The target is a protein annotated as DNA polymerase III subunit chi from a Euryarchaeota archaeon, possibly a single domain of it. Its site combines hydrophobic helix surfaces with polar loops and several charged side chains.

Target sequence: METATPWFPCWGLKFENSAISITDLVNKFLKNRPNNRWLLITKDAAASERHLWSTWYKMEKNFLEHTALSKNPDAEFIRIISGTHQLKTAFSRAGLNEHDTQAWLIYLPQSQENIDSLPKTSMTEFAESAQKLIYLIEATLITERPKPSKKGLVRLGIEFKGNDESINDNLFISHLARSSLTS

Starting minibinder, 64 residues: MTKEEILEYVREKAREVAEEARDADSLVYLAVNLIYEHGPELKDEIYKIMKEVAEEYGLKDFTN

Folding the sequences together gives this model.
């Protein structure tokens, strides 16, 4: 649905070669990224543009209200999308591990002075930085956009008993609230 | 690799990450991945090393 939710700055990646460990790939990315608003998450953790914007909004609100549990936007985003209070669990859920073959490269736009509206972003605005990072980690760009999946529900620890056809991004967006609960 | 060789590598990697990232969140992420790579039986020892390195670099909040 293009009419309501703007494009979120994310690029789908696949890893063609498992010659280097995911740990080394992640560390190389973290060392060389322009800033900590660039991050990687596992492919199944993102369910839609709306899911990613909702996660971003909760992150920015937590920083504004001084309730963020991490001082870094990438870690706070991962914690929120994982629906957990615990960073260990968050990285296990939404971070990359050795079994992952696909990921999202994500840029978290700076909120302006007014957090009540989404920042305006375009695909070309961050494309140069994205291409450099994709090359650095030897990934291949894929043109998919985030969509909900059963694998995503399992990966993020979202309990769901309905049939597969009723899986939607609301399940993922509702899960974000669990990041505010004590474990 | 022997257990001692693995833990020595873990410490070296932790120091590299701590110096570069200068935050505890990166050490938590590193720990999760190293436990996954080298086995859950080393979990307690890997987290102990991460706590020690975090303290060496003045990094707060390496706890759950």
């Amino acid at each position: 649905m293009e009419t309501a939710t703007p494009w979120f700055p994310c690029w789908g990646l696949k890893f063609e070669n498992s010659a280097i460990s995911i740990t080394d790939l992640v560390n190389k990315f973290l060392k060389n990224r322009p800033n900590n608003r660039w991050l990687l998450i596992t492919k199944d953790a993102a369910a839609s543009e709306r899911h990613l914007w909702s996660t971003w909004y909760k992150m920015e609100k937590n920083f504004l209200e001084h309730t963020a549990l991490s001082k870094n936007p990438d870690a706070e985003f991962i914690r929120i999308i994982s629906g957990t209070h615990q960073l260990k669990t968050a990285f296990s859920r939404a971070g990359l591990n050795e079994h992952d073959t696909q990921a999202w490269l994500i840029y978290l736009p700076q909120s302006q002075e007014n957090i009540d509206s989404l920042p305006k972003t375009s695909m070309t605005e961050f494309a140069e930085s994205a291409q450099k990072l994709i090359y650095l980690i030897e990934a291949t760009l894929i043109t998919e956009r985030p969509k909900p999946s059963k694998k995503g529900l399992v990966r993020l620890g979202i309990e769901f008993k309905g049939n597969d056809e009723s899986i939607n991004d609301n399940l993922f967006i509702s899960h974000l609230a669990r990041s505010s609960l004590t474990s | 690799m022997t257990k001692e060789e693995i833990l020595e590598y873990v410490r070296e990697k932790a120091r590299e990450v701590a110096e570069e990232a200068r935050d505890a969140d990166s050490l938590v992420y590193l720990a999760v991945n190293l436990i996954y790579e080298h086995g859950p039986e080393l979990k307690d020892e890997i987290y102990k090393i991460m706590k020690e390195v975090a303290e060496e670099y003045g990094l707060k909040d390496f706890t759950n």

The binder has three helices. Helix 2 lies against target Leu87, Lys88 and Phe91 and reaches the target loops around Asn72 and Asn97, while helix 1 meets target Asp24 and Lys31. All structures and binding outcomes here are computed, not measured. Each mutant is made from, and compared with, the parent sequence, meaning the best binder design so far.

## Mutant 1

How would V17Y+D25W+E37L change the binder's engagement with the target?

Result: It weakens predicted engagement. In the parent, binder Val17 on helix 1 grazes target Asn27. On helix 2, Asp25 hydrogen-bonds to target Ser70 and Asn72, and Glu37 to target Thr23. The mutant cannot be placed reliably, so its contacts are unknown. Replacing two hydrogen-bonding carboxylates with hydrophobic groups is a plausible cause.

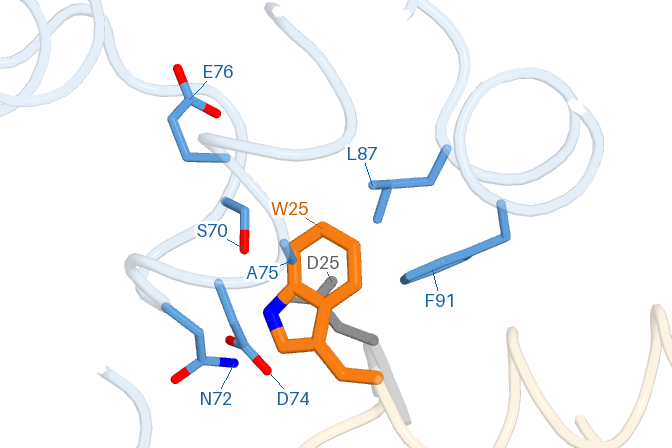
D25W is overlaid on the parent's pose near target Ser70, Asn72 and Leu87, with the old side chain gray, the new one orange and target residues blue. In every panel, a dashed line is a polar contact in that particular model; the description keeps to bonds found in a majority of the models.

## Mutant 2

Does binding rise after E37I+Y47R?

Result: No, it is predicted to fall. Isoleucine cannot reproduce the hydrogen bond from binder Glu37 to target Thr23. On helix 3, binder Tyr47 rests against target Lys88, where arginine would bring two positive charges together. Either could hurt, but there is no dependable model of this complex to show which.

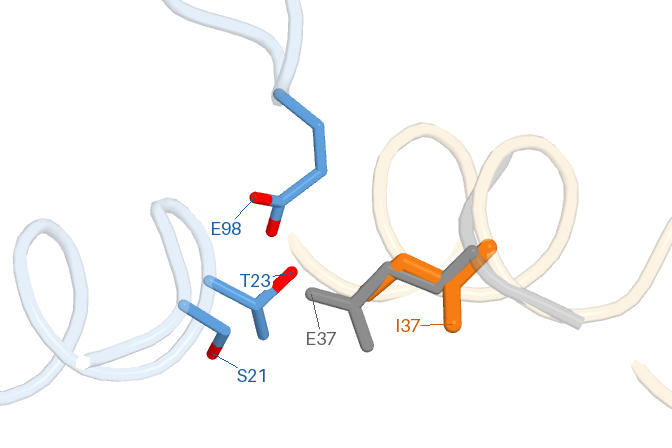
E37I is superimposed on the parent's pose beside target Ser21, Thr23 and Glu98.

## Mutant 3

What is the net effect on binding when the parent sequence takes on D23S+D25S+Y29W?

Result: A net loss in predicted binding. Binder Asp23, in the loop before helix 2, joins Asp25 in hydrogen-bonding to target Asn72. Binder Tyr29 nestles against target Val26, Phe91 and Gly95 and hydrogen-bonds to the Leu96 backbone. The mutant's placement is uncertain; the serines may be too short, and tryptophan too bulky.

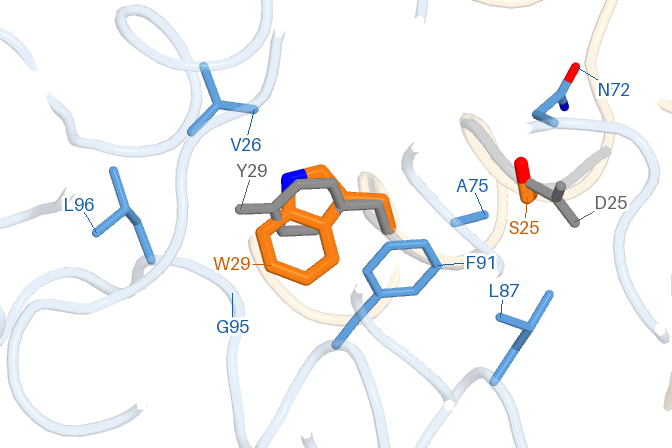
Y29W and D25S are laid onto the parent's pose among target Val26, Asn72, Phe91 and Leu96.

## Mutant 4

Compared with the parent sequence, does Y36K+N64I improve binding?

Result: Yes, predicted binding improves, and both edits are carried forward. On helix 2, binder Tyr36 lies along target Asn97, Glu98 and His99, hydrogen-bonding to the last. Lys36 instead hydrogen-bonds to both the side chain and backbone of target Ser92 while still touching Asn97. At the binder's C-terminus, Ile64 makes less contact with target Lys88 than Asn64 does.

Elsewhere, binder Asn33 gains a hydrogen bond to the target Leu96 backbone, Glu37 loses its bond to target Thr23, and Tyr47 eases away from target Lys88. The new hydrogen bonds may outweigh these losses, though neither edit is tested alone.

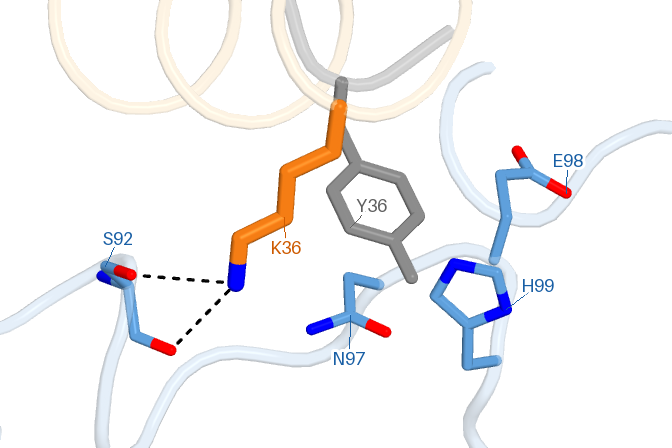
Y36K is shown with target Ser92, Asn97, Glu98 and His99.

## Mutant 5

In which direction does Y29F+E37D+Y47W push binding?

Result: Steeply downward, in the prediction. Phenylalanine lacks the hydroxyl that links binder Tyr29 to the target Leu96 backbone. The other two positions offer little in this parent: binder Glu37 sits near the like-charged target Glu98, and Tyr47 only brushes target Lys88. The missing hydroxyl is therefore a reasonable suspect, although no reliable bound arrangement emerges to confirm it.

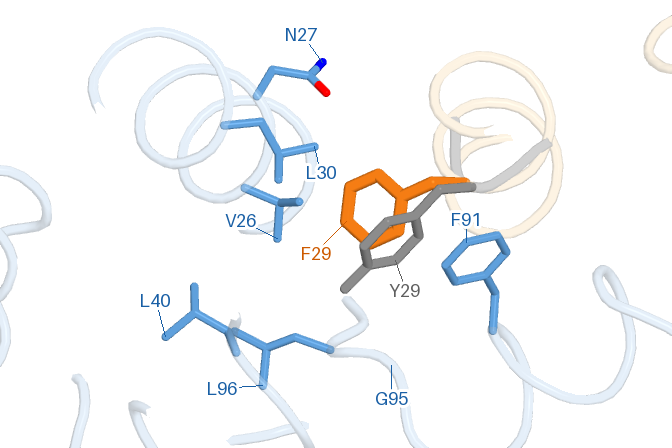
Y29F is overlaid on the parent's pose near target Val26, Phe91, Gly95 and Leu96.

## Mutant 6

How would A21I+V28I+M50A change the binder's engagement with the target?

Result: It greatly strengthens predicted engagement, and all three edits enter the parent sequence. On helix 1, binder Ala21 has no lasting target contact, whereas Ile21 reaches target Leu30 and Lys31. On helix 2, Ile28 meets the same target Leu87, Lys88 and Phe91 as valine, with one more carbon. Binder position 50 on helix 3 has no stable contact before or after, while nearby Tyr47 settles back against target Lys88. Fuller hydrophobic packing is a likely explanation, but the credit belongs to the set.

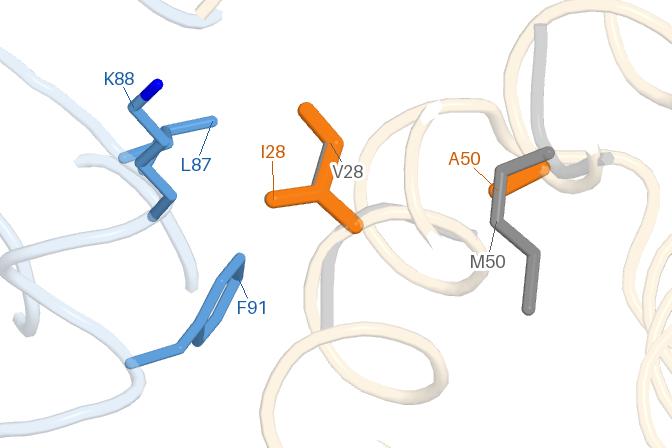
V28I and M50A appear with target Leu87, Lys88 and Phe91.

## Mutant 7

Does binding rise after D25K+Y29R?

Result: No, predicted binding falls sharply. Binder Asp25 accepts hydrogen bonds from target Ser70 and Asn72, a role lysine cannot fill. Arginine would put a charge where the ring of binder Tyr29 meets hydrophobic target Val26 and Phe91. Both mismatches are inferred from the parent, since the mutant has no trustworthy placement.

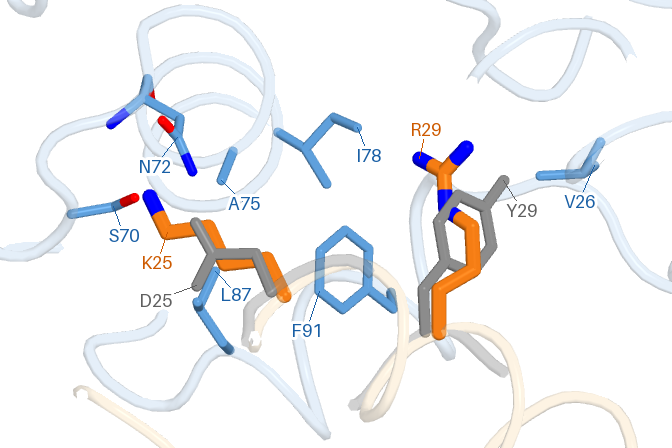
Y29R and D25K are superimposed on the parent's pose near target Val26, Ser70, Asn72 and Phe91.

## Mutant 8

What is the net effect of D25T+I28H on binding?

Result: A large net loss in modelled binding. The binder shifts. Its Thr25 leaves target Ser70 and Asn72, hydrogen-bonding to Asp74 and touching Leu30 and Phe91 instead. Binder His28 keeps target Leu87 and Phe91 but loses Lys88.

Binder Asp23 trades its bond to target Asn72 for a salt bridge with Arg33, close to the like-charged Asp74. The salt bridge between binder Lys13 and target Asp24 also breaks. The new contacts apparently fail to repay those lost.

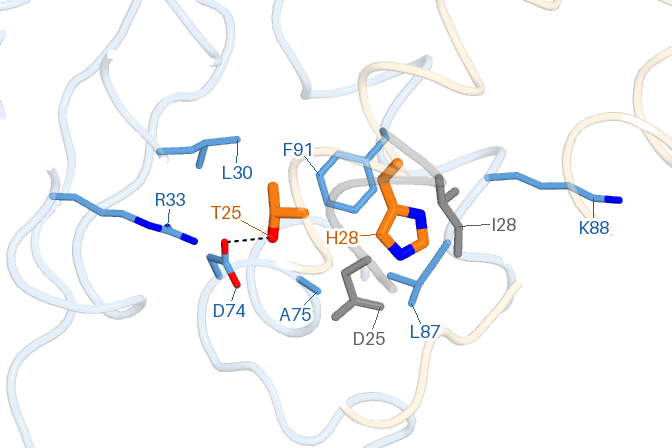
D25T and I28H are shown with target Leu30, Arg33, Asp74, Leu87 and Phe91.

## Mutant 9

Does the K36Y+A54E version bind better than the parent sequence?

Result: No, predicted binding declines. Restoring binder Tyr36 recovers the hydrogen bond to target His99 but gives up both bonds to Ser92. Binder Asn33 picks up contact with target Thr23, and position 54 on helix 3 makes no persistent contact either way. This suggests that target Ser92 is the more useful partner, though an indirect cost of A54E remains possible.

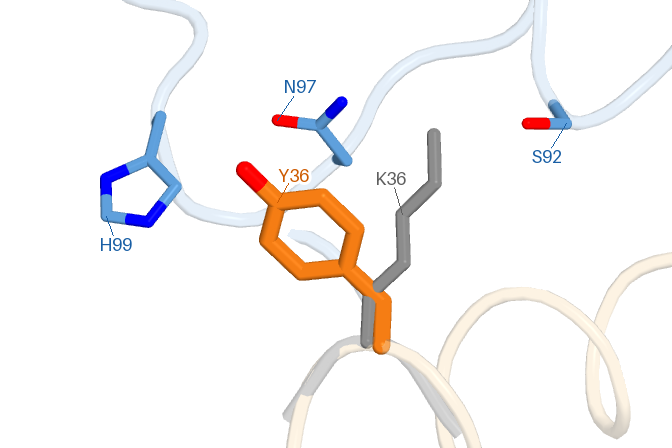
K36Y appears beside target Ser92, Asn97 and His99.

## Mutant 10

In which direction does I21E+V32S push binding?

Result: Far downward, as computed. Binder Ile21 covers target Leu30 and Lys31, and Val32 on helix 2 sits against target Lys88, Phe91 and Ser92. Both edits turn hydrophobic side chains polar, which probably sacrifices that packing. The mutant finds no convincing position on the target.

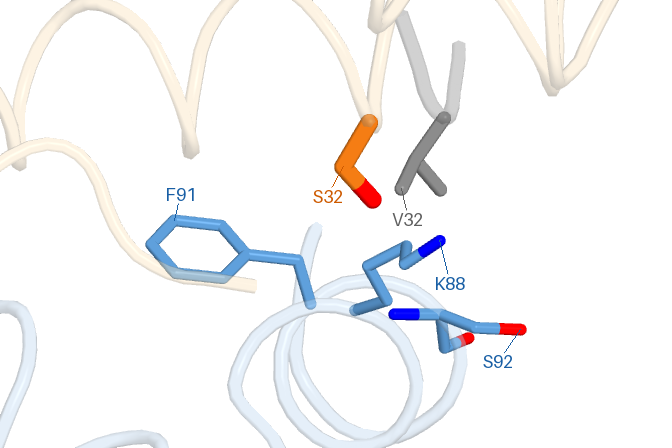
V32S is shown with target Lys88, Phe91 and Ser92.

## Mutant 11

How would D25M+Y29W change the binder's engagement with the target?

Result: It greatly weakens expected engagement. Methionine is a poor substitute for binder Asp25 as a hydrogen-bond partner of target Ser70 and Asn72. Tryptophan keeps binder position 29 aromatic, but enlarges the ring and removes the hydroxyl that reaches target Leu96. The new contacts are unresolved, yet hydrophobic bulk alone seems insufficient here.

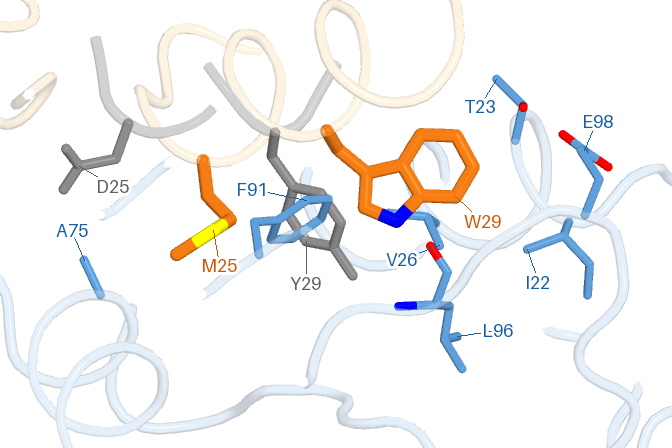
Y29W and D25M appear among target Val26, Ala75, Phe91 and Leu96.

## Mutant 12

Does binding rise after Y9R+Y29E+L34Y?

Result: No, it is predicted to fall a long way. Binder Tyr9 on helix 1 has no regular target contact, and Leu34 on helix 2 just skims target Thr23. Glutamate at binder position 29 would replace a ring with a charge beside target Val26 and Phe91. That looks costly, but the complex is too uncertain to read, and the other edits might disturb the binder's own fold.

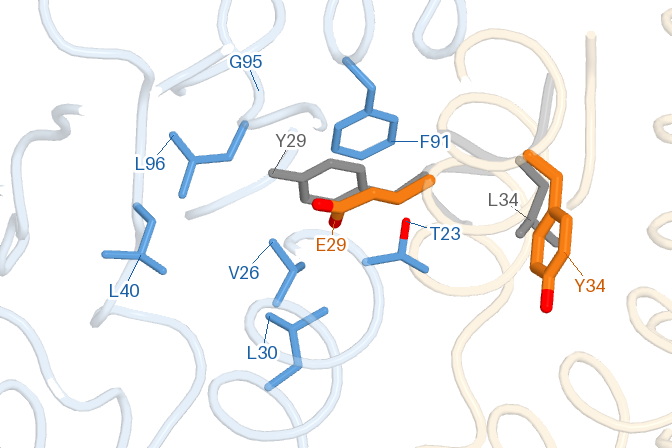
Y29E and L34Y are laid onto the parent's pose near target Thr23, Val26, Phe91 and Leu96.

## Mutant 13

What is the net effect on binding of adding K13T+D23N to the parent sequence?

Result: A large net loss in predicted binding. On helix 1, binder Lys13 forms a salt bridge with target Asp24, while the short, neutral Thr13 holds no contact. Binder Asn23 only grazes target Asn72, where Asp23 makes a hydrogen bond. A new salt bridge from binder Glu16 to target Lys31 does not compensate, suggesting that one or both original charges matter.

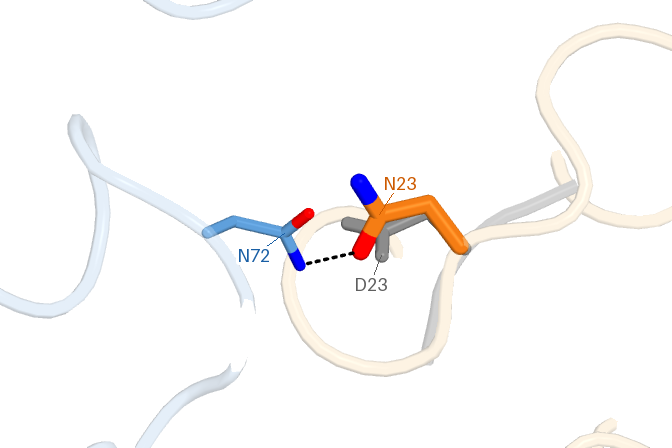
D23N is shown beside target Asn72.

## Mutant 14

Relative to the parent sequence, does D25S+Y29F improve binding?

Result: No, modelled binding declines steeply. These modest edits remove the binder carboxylate that bonds to target Ser70 and Asn72 and the hydroxyl that bonds to the target Leu96 backbone. No credible docked arrangement remains. The exact reach of these polar groups may matter, though their shares cannot be separated.

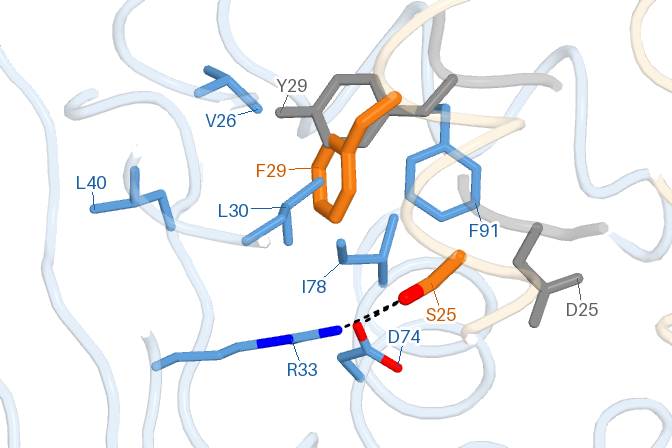
Y29F and D25S appear with target Val26, Leu30, Asp74 and Phe91.

## Mutant 15

In which direction does D25F+I64L push binding?

Result: Strongly downward, by prediction. Binder Ile64 hardly meets target Lys88, so leucine there seems a minor change. Phenylalanine at binder position 25 would put a large nonpolar ring where aspartate bonds to target Ser70 and Asn72. It is the likelier cause, although the mutant's position on the target is undetermined.

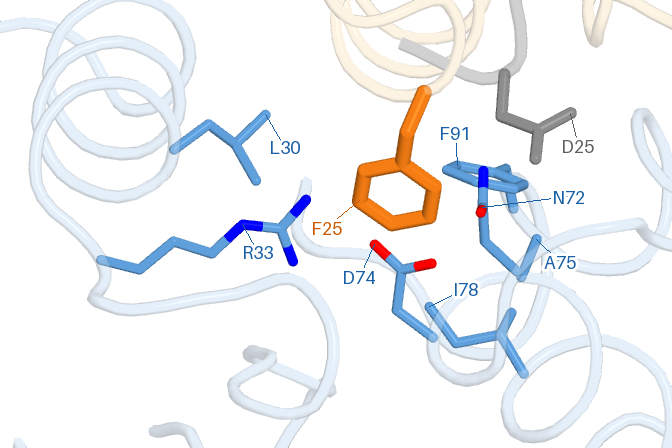
D25F is shown among target Leu30, Asn72, Asp74, Ala75 and Phe91.

## Mutant 16

How would V10I+K36Y+I64N change the binder's engagement with the target?

Result: It weakens computed engagement. Binder position 10 on helix 1 has no sustained target contact with either side chain. Binder Asn64 regains its packing against target Lys88, and Asn33 touches target Thr23, but Tyr36 again exchanges the bonds to target Ser92 for one to His99. Together with mutants 4 and 9, this points toward lysine at position 36 without isolating it.

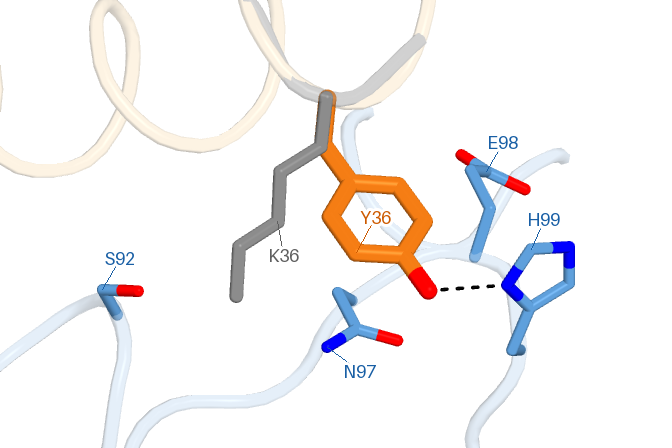
K36Y is drawn with target Ser92, Asn97, Glu98 and His99.

## Mutant 17

Does binding rise after S26N+D61E?

Result: No, predicted binding drops sharply. On helix 2, binder Asn26 leans on target Leu30, which Ser26 scarcely reaches. In the binder's C-terminal loop, Asp61 forms a salt bridge with target Lys71, and Glu61 loses it despite keeping the charge. The lost bridge, a polar amide against leucine, or both could explain the drop.

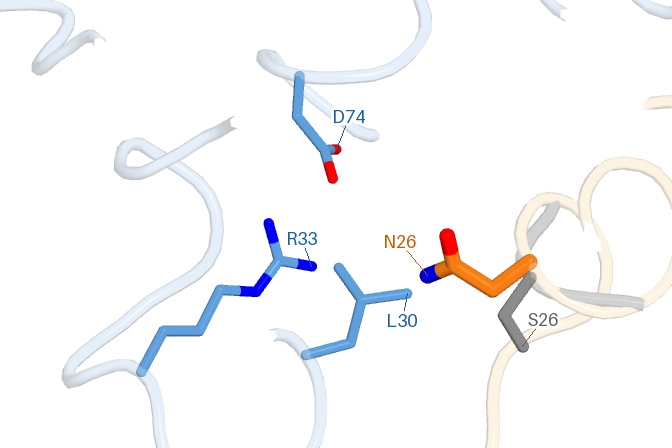
S26N appears beside target Leu30, Arg33 and Asp74.

## Mutant 18

What is the net effect of E20Q+V32H on binding?

Result: A large net loss in expected binding. On helix 1, binder Glu20 forms a salt bridge with target Lys31, which neutral glutamine cannot do. Histidine is larger and more polar than binder Val32 and may fit poorly against target Lys88, Phe91 and Ser92. With no reliable placement for the mutant, both reasons remain inferences.

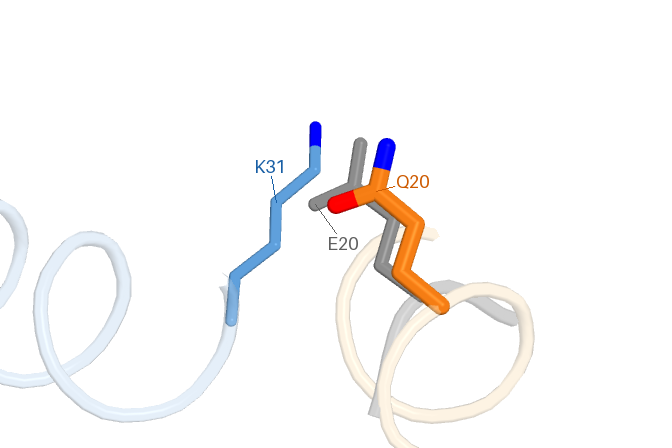
E20Q is overlaid on the parent's pose beside target Lys31.

## What the target favors

The best design is mutant 6, which carries A21I+V28I+Y36K+M50A+N64I and is predicted to bind far better than the starting design.

Final sequence: MTKEEILEYVREKAREVAEEIRDADSLIYLAVNLIKEHGPELKDEIYKIAKEVAEEYGLKDFTI

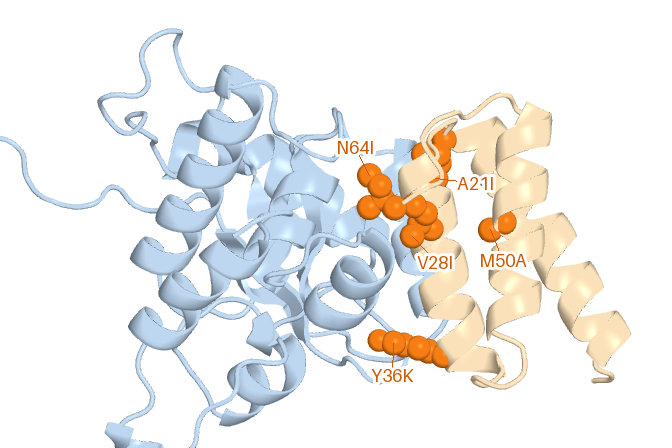
The final complex is shown with the target pale blue, the binder pale orange and the side chains that differ from the start as orange spheres.

The predictions favor a hydrophobic center on binder helix 2, with Ile28, Tyr29 and Val32 gathered around target Phe91, extended by binder Ile21 against target Leu30 and Lys31. Branched aliphatic side chains suit positions 21, 28 and 32. Position 29 appears to need tyrosine, which supplies both a ring and a hydrogen bond to the target Leu96 backbone.

Around that center, they favor hydrogen bonds from binder Asp23 and Asp25 to the target loop holding Ser70 and Asn72, from binder Asn33 to the target Leu96 backbone, and from binder Lys36 to target Ser92. Binder Lys13, Glu20 and Asp61 add salt bridges with target Asp24, Lys31 and Lys71, respectively.

The predictions argue against replacing binder Asp25 or Tyr29, putting polar side chains at the aliphatic positions, or disturbing the salt bridges, even with similar residues. Because every mutant combines edits, these preferences are inferred from patterns across mutants and are best supported at the positions changed repeatedly.